Target: DUF5615 domain-containing protein, from bacteria.

Target sequence: MTIKFQADNDLNQIIISAVKRRDAAMDFQTAYASGLHGLSDPEVLAIAARDGCILVTHDLKTMPVHFARFLAEQTSSGVILVPQRLSIGEIVDGLSLIWRASSAEKWQNRIAPLPL

Starting binder sequence: QDEYDSEEFFLFLTELIDFYRKVAKMSKKEKKRAFSKFKKYVKKNFSKSLRRFASDLFRLFRKELFQ

Here is the predicted structure of the unmutated complex.
Amino acid sequence: MTIKFQADNDLNQIIISAVKRRDAAMDFQTAYASGLHGLSDPEVLAIAARDGCILVTHDLKTMPVHFARFLAEQTSSGVILVPQRLSIGEIVDGLSLIWRASSAEKWQNRIAPLPL
Amino acid sequence: QDEYDSEEFFLFLTELIDFYRKVAKMSKKEKKRAFSKFKKYVKKNFSKSLRRFASDLFRLFRKELFQ
């Protein structure tokens, strides 16, 4: 049960590059490749769920509401909330730890903020 | 500006999601009573800084719950 990540629109691409440099096998979909531009939070959640991905997002203030609504009718592969205050290094460390030390089943229907 | 504890926020998110799932099938009147109690629980059990940080989220959550 390999973890897959989906980056939300605002996630810095340097994070994706840095995570893949640590573990080249990591599957981390960009917002561009997944066509997320202009989509609402519910639509982004649906795409991440369709692809079996943990959504990685800076939207601490509204995504939890959308996530709660989404779970009423559908299954999510999970959401990781990334505070704006975290450095790129802190974010990369957190995501790398999740990928190495956990399984996709742990994250089903779960929402959690970094740092762990 | 992040003026909250990460572990406290995680606990708050957990309580928020659990509350939503608990009340999902209640009548509007029952949801209103449950939400009033949940508001008091949050005020009693979470720090002022977290409650300030999460105030907009809580307001949006109420709006979503009663649509």

All structures and binding effects described here were predicted by computation rather than measured.

## Trial 1: D2E

Binder loop residue D2 had no persistent target contact. Variant D2E was predicted to bind about as well as the template (the best design so far, initially the starting binder) and was not kept. E2 formed a salt bridge with target R85, perhaps too exposed to add much.

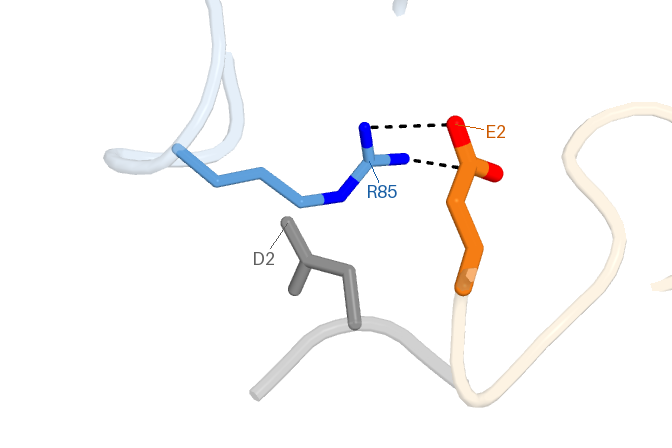
D2E beside target R85, with the old binder overlaid on the new pose (old side chain gray, new orange, target residues blue). In every panel, a dashed line is a polar contact in that particular model; a bond that most other predictions lack is treated as absent in the text.

## Trial 2: A24V

A24, in binder helix 1, made no stable contact with the target. The predicted effect of A24V on affinity was beneficial, and the variant became the template. V24 only grazed target A72; it may have extended the nonpolar surface, but so light a contact explains little.

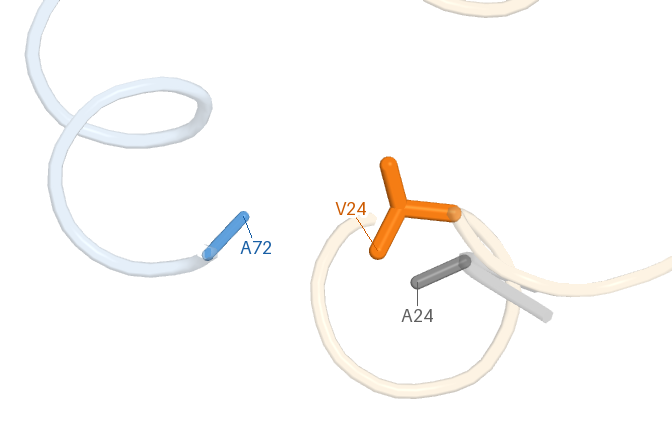
A24V with target A72.

## Trial 3: F61L and E64V

In binder helix 3, F61 touched target V65 and A68, while E64 lay against V65 and formed a salt bridge with R69. Compared with the template, the double mutant showed a predicted gain in affinity, and both mutations were carried forward. L61 kept V65, and V64 met V65 and R69 without the salt bridge. Binder L13 also gained target L81 and I111, and L16 gained P64. The smaller side chains may have let the helices settle better, though neither mutation was tested alone.

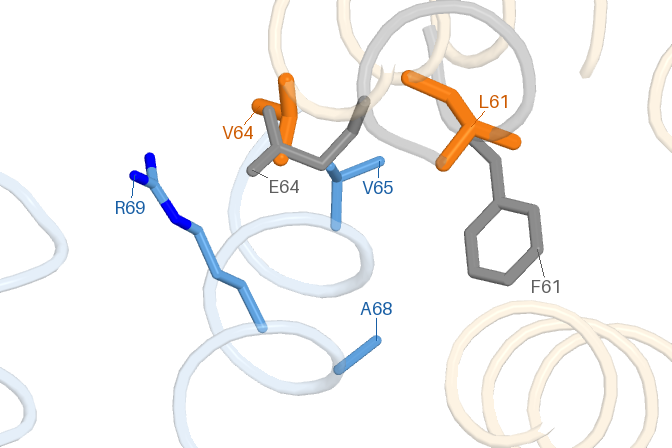
F61L and E64V with target V65, A68 and R69.

## Trial 4: D56R

D56, in binder helix 3, formed a salt bridge with target K61. Variant D56R was modelled as roughly equivalent to the template, which was retained. R56 put a positive charge near K61 at no apparent cost, suggesting that the salt bridge contributed little.

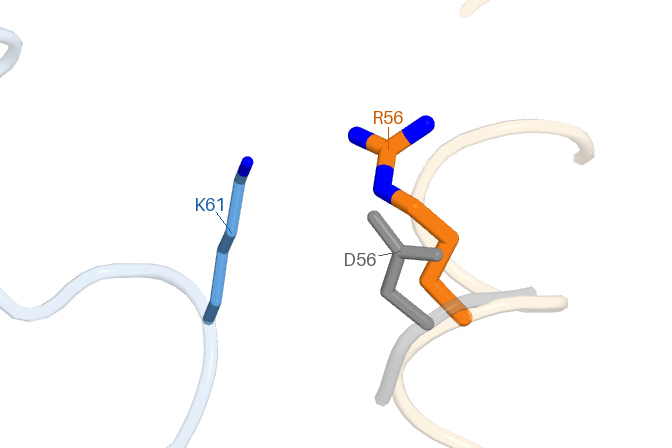
D56R with target K61.

## Trial 5: F10E

F10, in binder helix 1, rested on target A112 and P113. Essentially no effect on affinity was expected from F10E, and the template stayed unchanged. E10 kept A112 and formed a salt bridge with target R110, which plausibly offset the lost ring contact.

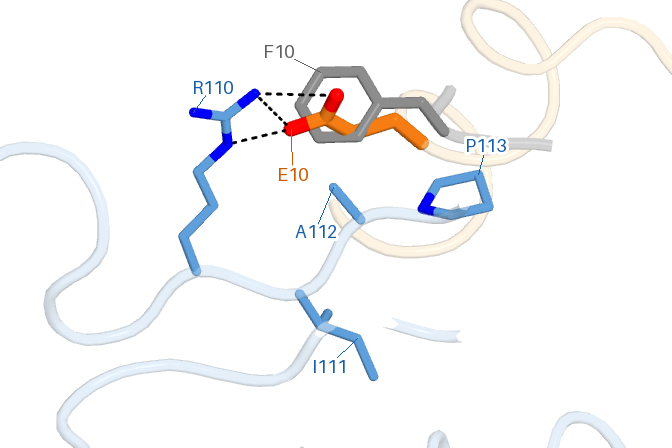
F10E with target R110, I111, A112 and P113.

## Trial 6: L13A and I17A

In binder helix 1, L13 contacted target P64, L81 and I111, and I17 contacted F67, A68 and I111. Relative to the template, the double mutant showed a large predicted loss of affinity and was discarded. A13 only brushed I111, and A17 kept just A68. Shortening both side chains probably hollowed out the hydrophobic center of the interface, and new salt bridges to target R85 and R110 did not compensate.

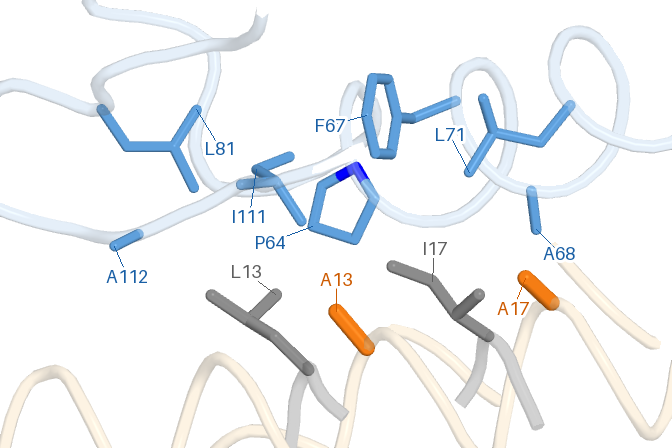
L13A and I17A with target P64, F67, A68, L71, L81, I111 and A112.

## Trial 7: Y20K and L61A

Y20, in binder helix 1, covered target A68, R69 and A72, and L61, in helix 3, touched V65. The variant was predicted to be a severely compromised binder and was dropped. It could not be placed reliably on the target, so its contacts are unknown. Lost nonpolar bulk or a lysine near target R69 could have been responsible.

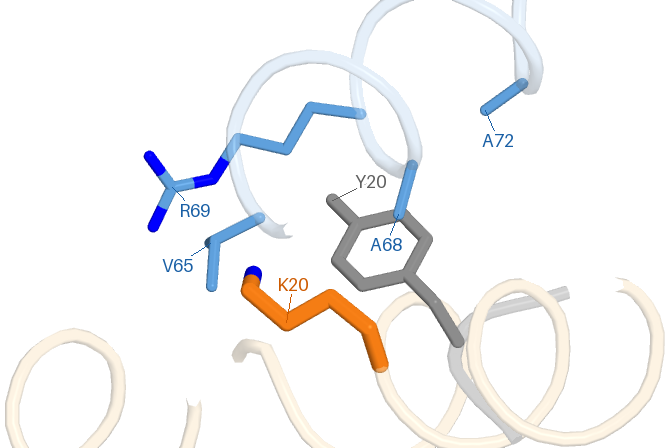
Y20K with target V65, A68, R69 and A72.

## Trial 8: F10W and L60Y

Binder F10 lay on target A112 and P113, and binder L60, in helix 3, on T62, V65 and H66. The computed effect on affinity was strongly detrimental, and neither mutation was kept. W10 touched only A112, while Y60 preserved the leucine's contacts and added a hydrogen bond to H66. One or both larger rings may have fitted poorly, but these contacts do not account for so large a loss.

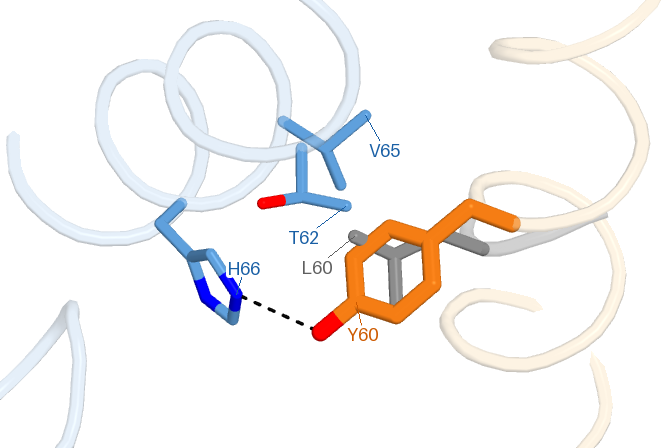
L60Y with target T62, V65 and H66.

## Trial 9: Q1D

Q1, at the binder's N-terminus, had no lasting target contact. Against the template, Q1D showed no clear change in predicted affinity and was not adopted. D1 touched target Q84 and hydrogen-bonded to its backbone, an interaction probably worth little at a mobile chain end.

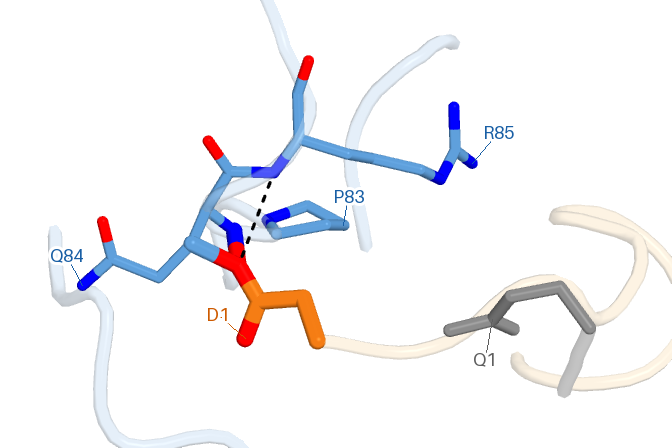
Q1D near target P83, Q84 and R85, with the old binder overlaid on the new pose.

## Trial 10: S6W and L16I

In binder helix 1, S6 touched target P115 and hydrogen-bonded to its backbone, and L16 contacted P64. The variant behaved in the model as a much weaker binder and was set aside. No dependable binding pose emerged. Tryptophan lacks serine's hydroxyl and may have crowded the site, although the β-branched isoleucine could also have disturbed the helix.

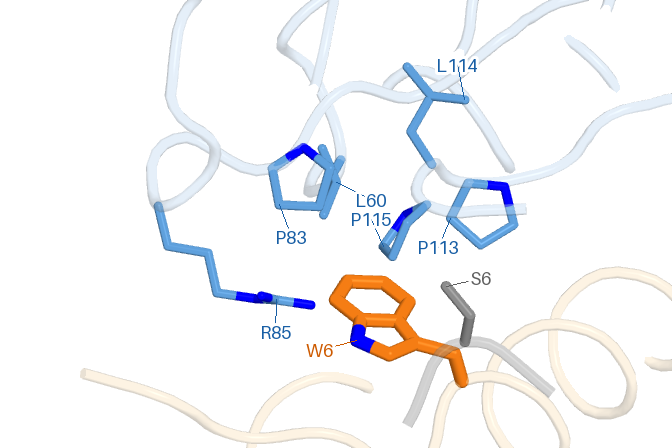
S6W with target L60, P83, R85, P113, L114 and P115.

## Trial 11: F10E and L60E

Binder F10 contacted target A112 and P113, and binder L60 contacted T62, V65 and H66. The expected effect on affinity was favorable, and the double mutant became the template. E10 again paired with target R110, while E60 stayed against T62 and V65 and hydrogen-bonded to H66. Binder Y4 also gained target P113 and a hydrogen bond to the L114 backbone.

Because F10E alone had been neutral, the gain likely came from L60E or the combination. Y60 had also bonded to H66 in trial 8, so that bond alone did not guarantee a benefit; glutamate's smaller size and negative charge may have better suited a surface bordered by target K61 and R69.

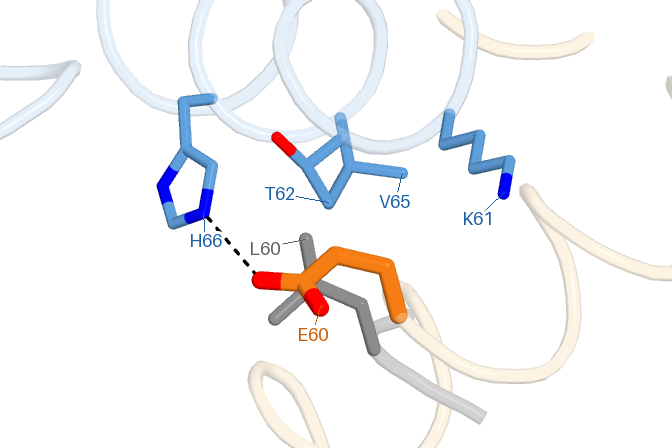
L60E with target K61, T62, V65 and H66.

## Trial 12: L16Q and Y20D

Binder L16 sat against target P64, and Y20 against A68, R69 and A72. Compared with the template, the variant showed a steep drop in predicted affinity and was not retained. Its placement on the target was too uncertain to assign contacts. Both mutations put polar groups on a largely nonpolar patch, a plausible cause of the loss.

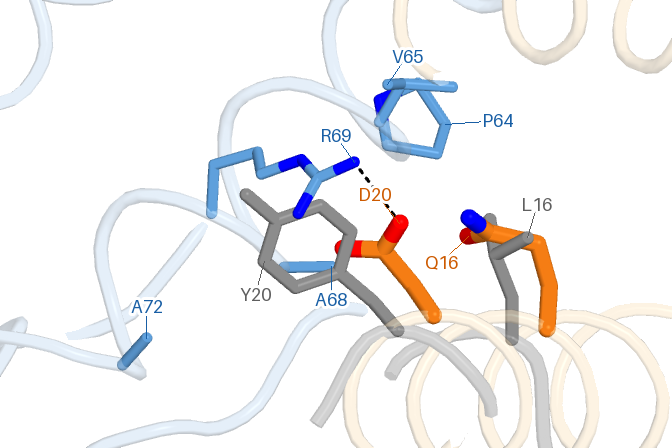
L16Q and Y20D with target P64, V65, A68, R69 and A72.

## Trial 13: I17V and L57V

Binder I17 touched target F67, A68 and L71, and L57, in helix 3, touched K61, P64 and V65. The variant was modelled as a weaker binder, leaving the template in place. V17 no longer reached L71, and V57 only skimmed target L60, K61 and V65. Valine was probably too short at one or both sites.

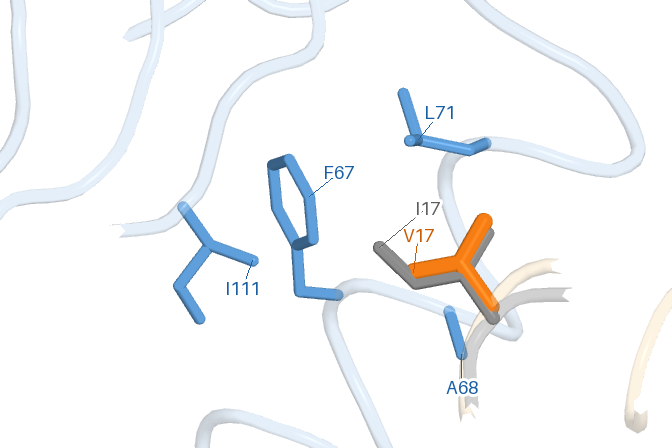
I17V with target F67, A68, L71 and I111.

## Trial 14: D2L and E10K

In this template, binder D2 held target R85 through a salt bridge and a backbone hydrogen bond, while E10 paired with R110 and touched A112. The predicted effect on affinity was detrimental, and both mutations were dropped. L2 lay against target P83, R85 and P115, and K10 against P113. The loss of both salt bridges and of binder Y4's contacts may explain the decline, which cannot be assigned to either mutation alone.

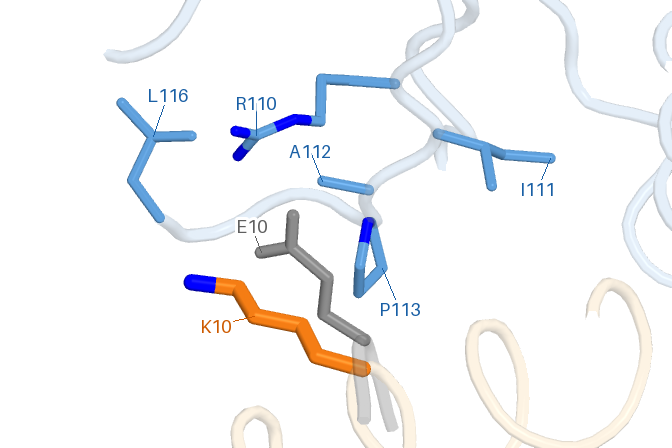
E10K with target R110, I111, A112, P113 and L116.

## Trial 15: I17M

Binder I17 contacted target F67, A68 and L71. Relative to the template, I17M showed a computed loss of affinity and was not kept. M17 retained F67 and A68 and reached P64 and I111, but lost L71. Binder Y20 also left target A72, and Y4 left P113 and L114. The longer, more flexible methionine may have shifted the helix out of its preferred seat.

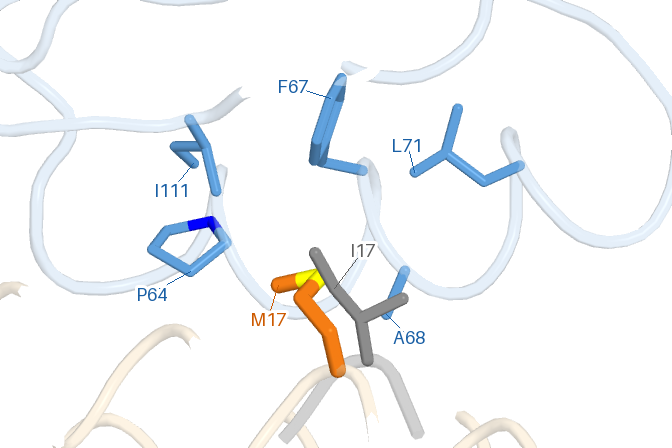
I17M with target P64, F67, A68, L71 and I111.

## Trial 16: F9L and Y20F

In binder helix 1, F9 touched target P113, and Y20 touched A68, R69 and A72. The variant was predicted to bind less well, and the template was retained. L9 kept P113, but F20 lost A72, and binder Y4 again lost its hold on P113 and L114. Tyrosine's extra reach or phenylalanine's bulk at position 9 may have mattered; the trial did not separate them.

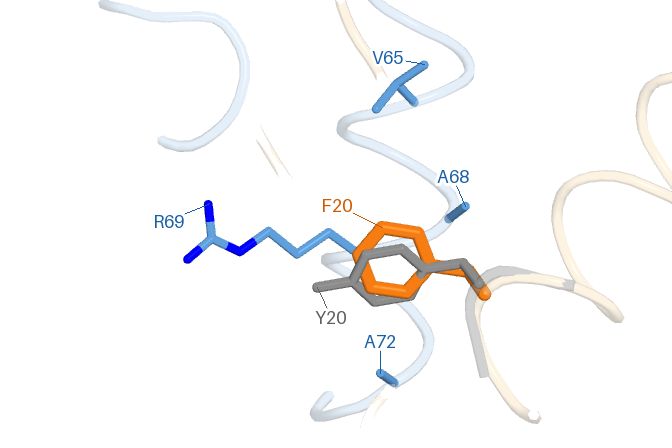
Y20F with target V65, A68, R69 and A72.

## Final design and target preferences

The best design came from trial 11 and carried F10E, A24V, L60E, F61L and E64V. It was predicted to bind far better than the starting binder, with a confidently modelled interface.

Final binder sequence: QDEYDSEEFELFLTELIDFYRKVVKMSKKEKKRAFSKFKKYVKKNFSKSLRRFASDLFRELRKVLFQ

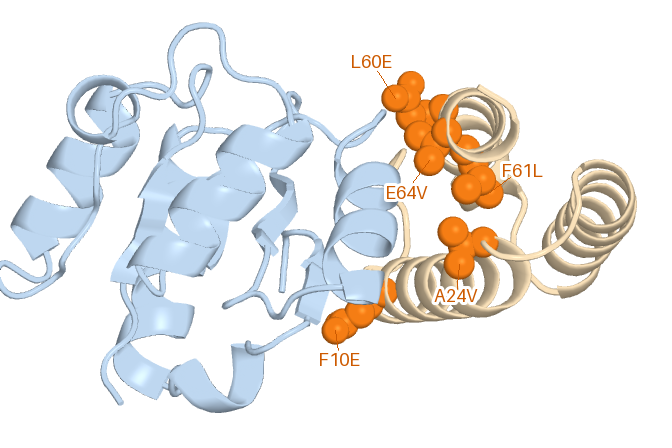
The final complex, with the target pale blue, the binder pale orange and side chains that differ from the start as orange spheres.

The predictions favored a hydrophobic center in which binder L13, L16, I17 and Y20 covered target P64, F67, A68, L71, A72 and I111, with F9 on P113. Isoleucine was preferred to methionine at position 17, and valine to alanine at 24. From helix 3, aliphatic L57, L61 and V64 surrounded target V65.

At the rim, the favored design placed acidic side chains by target R85 (binder D2), R110 (E10) and H66 (E60), while binder Y4 and S6 hydrogen-bonded to the target backbone at L114 and P115. Mutations at binder positions 1 and 56 made little predicted difference.

The predictions argued against shortened or polar side chains in the center, larger rings at binder positions 6, 10 and 60, and removing the acids at 2 and 10 together. These cautions came from paired mutations, so the individual costs remain uncertain.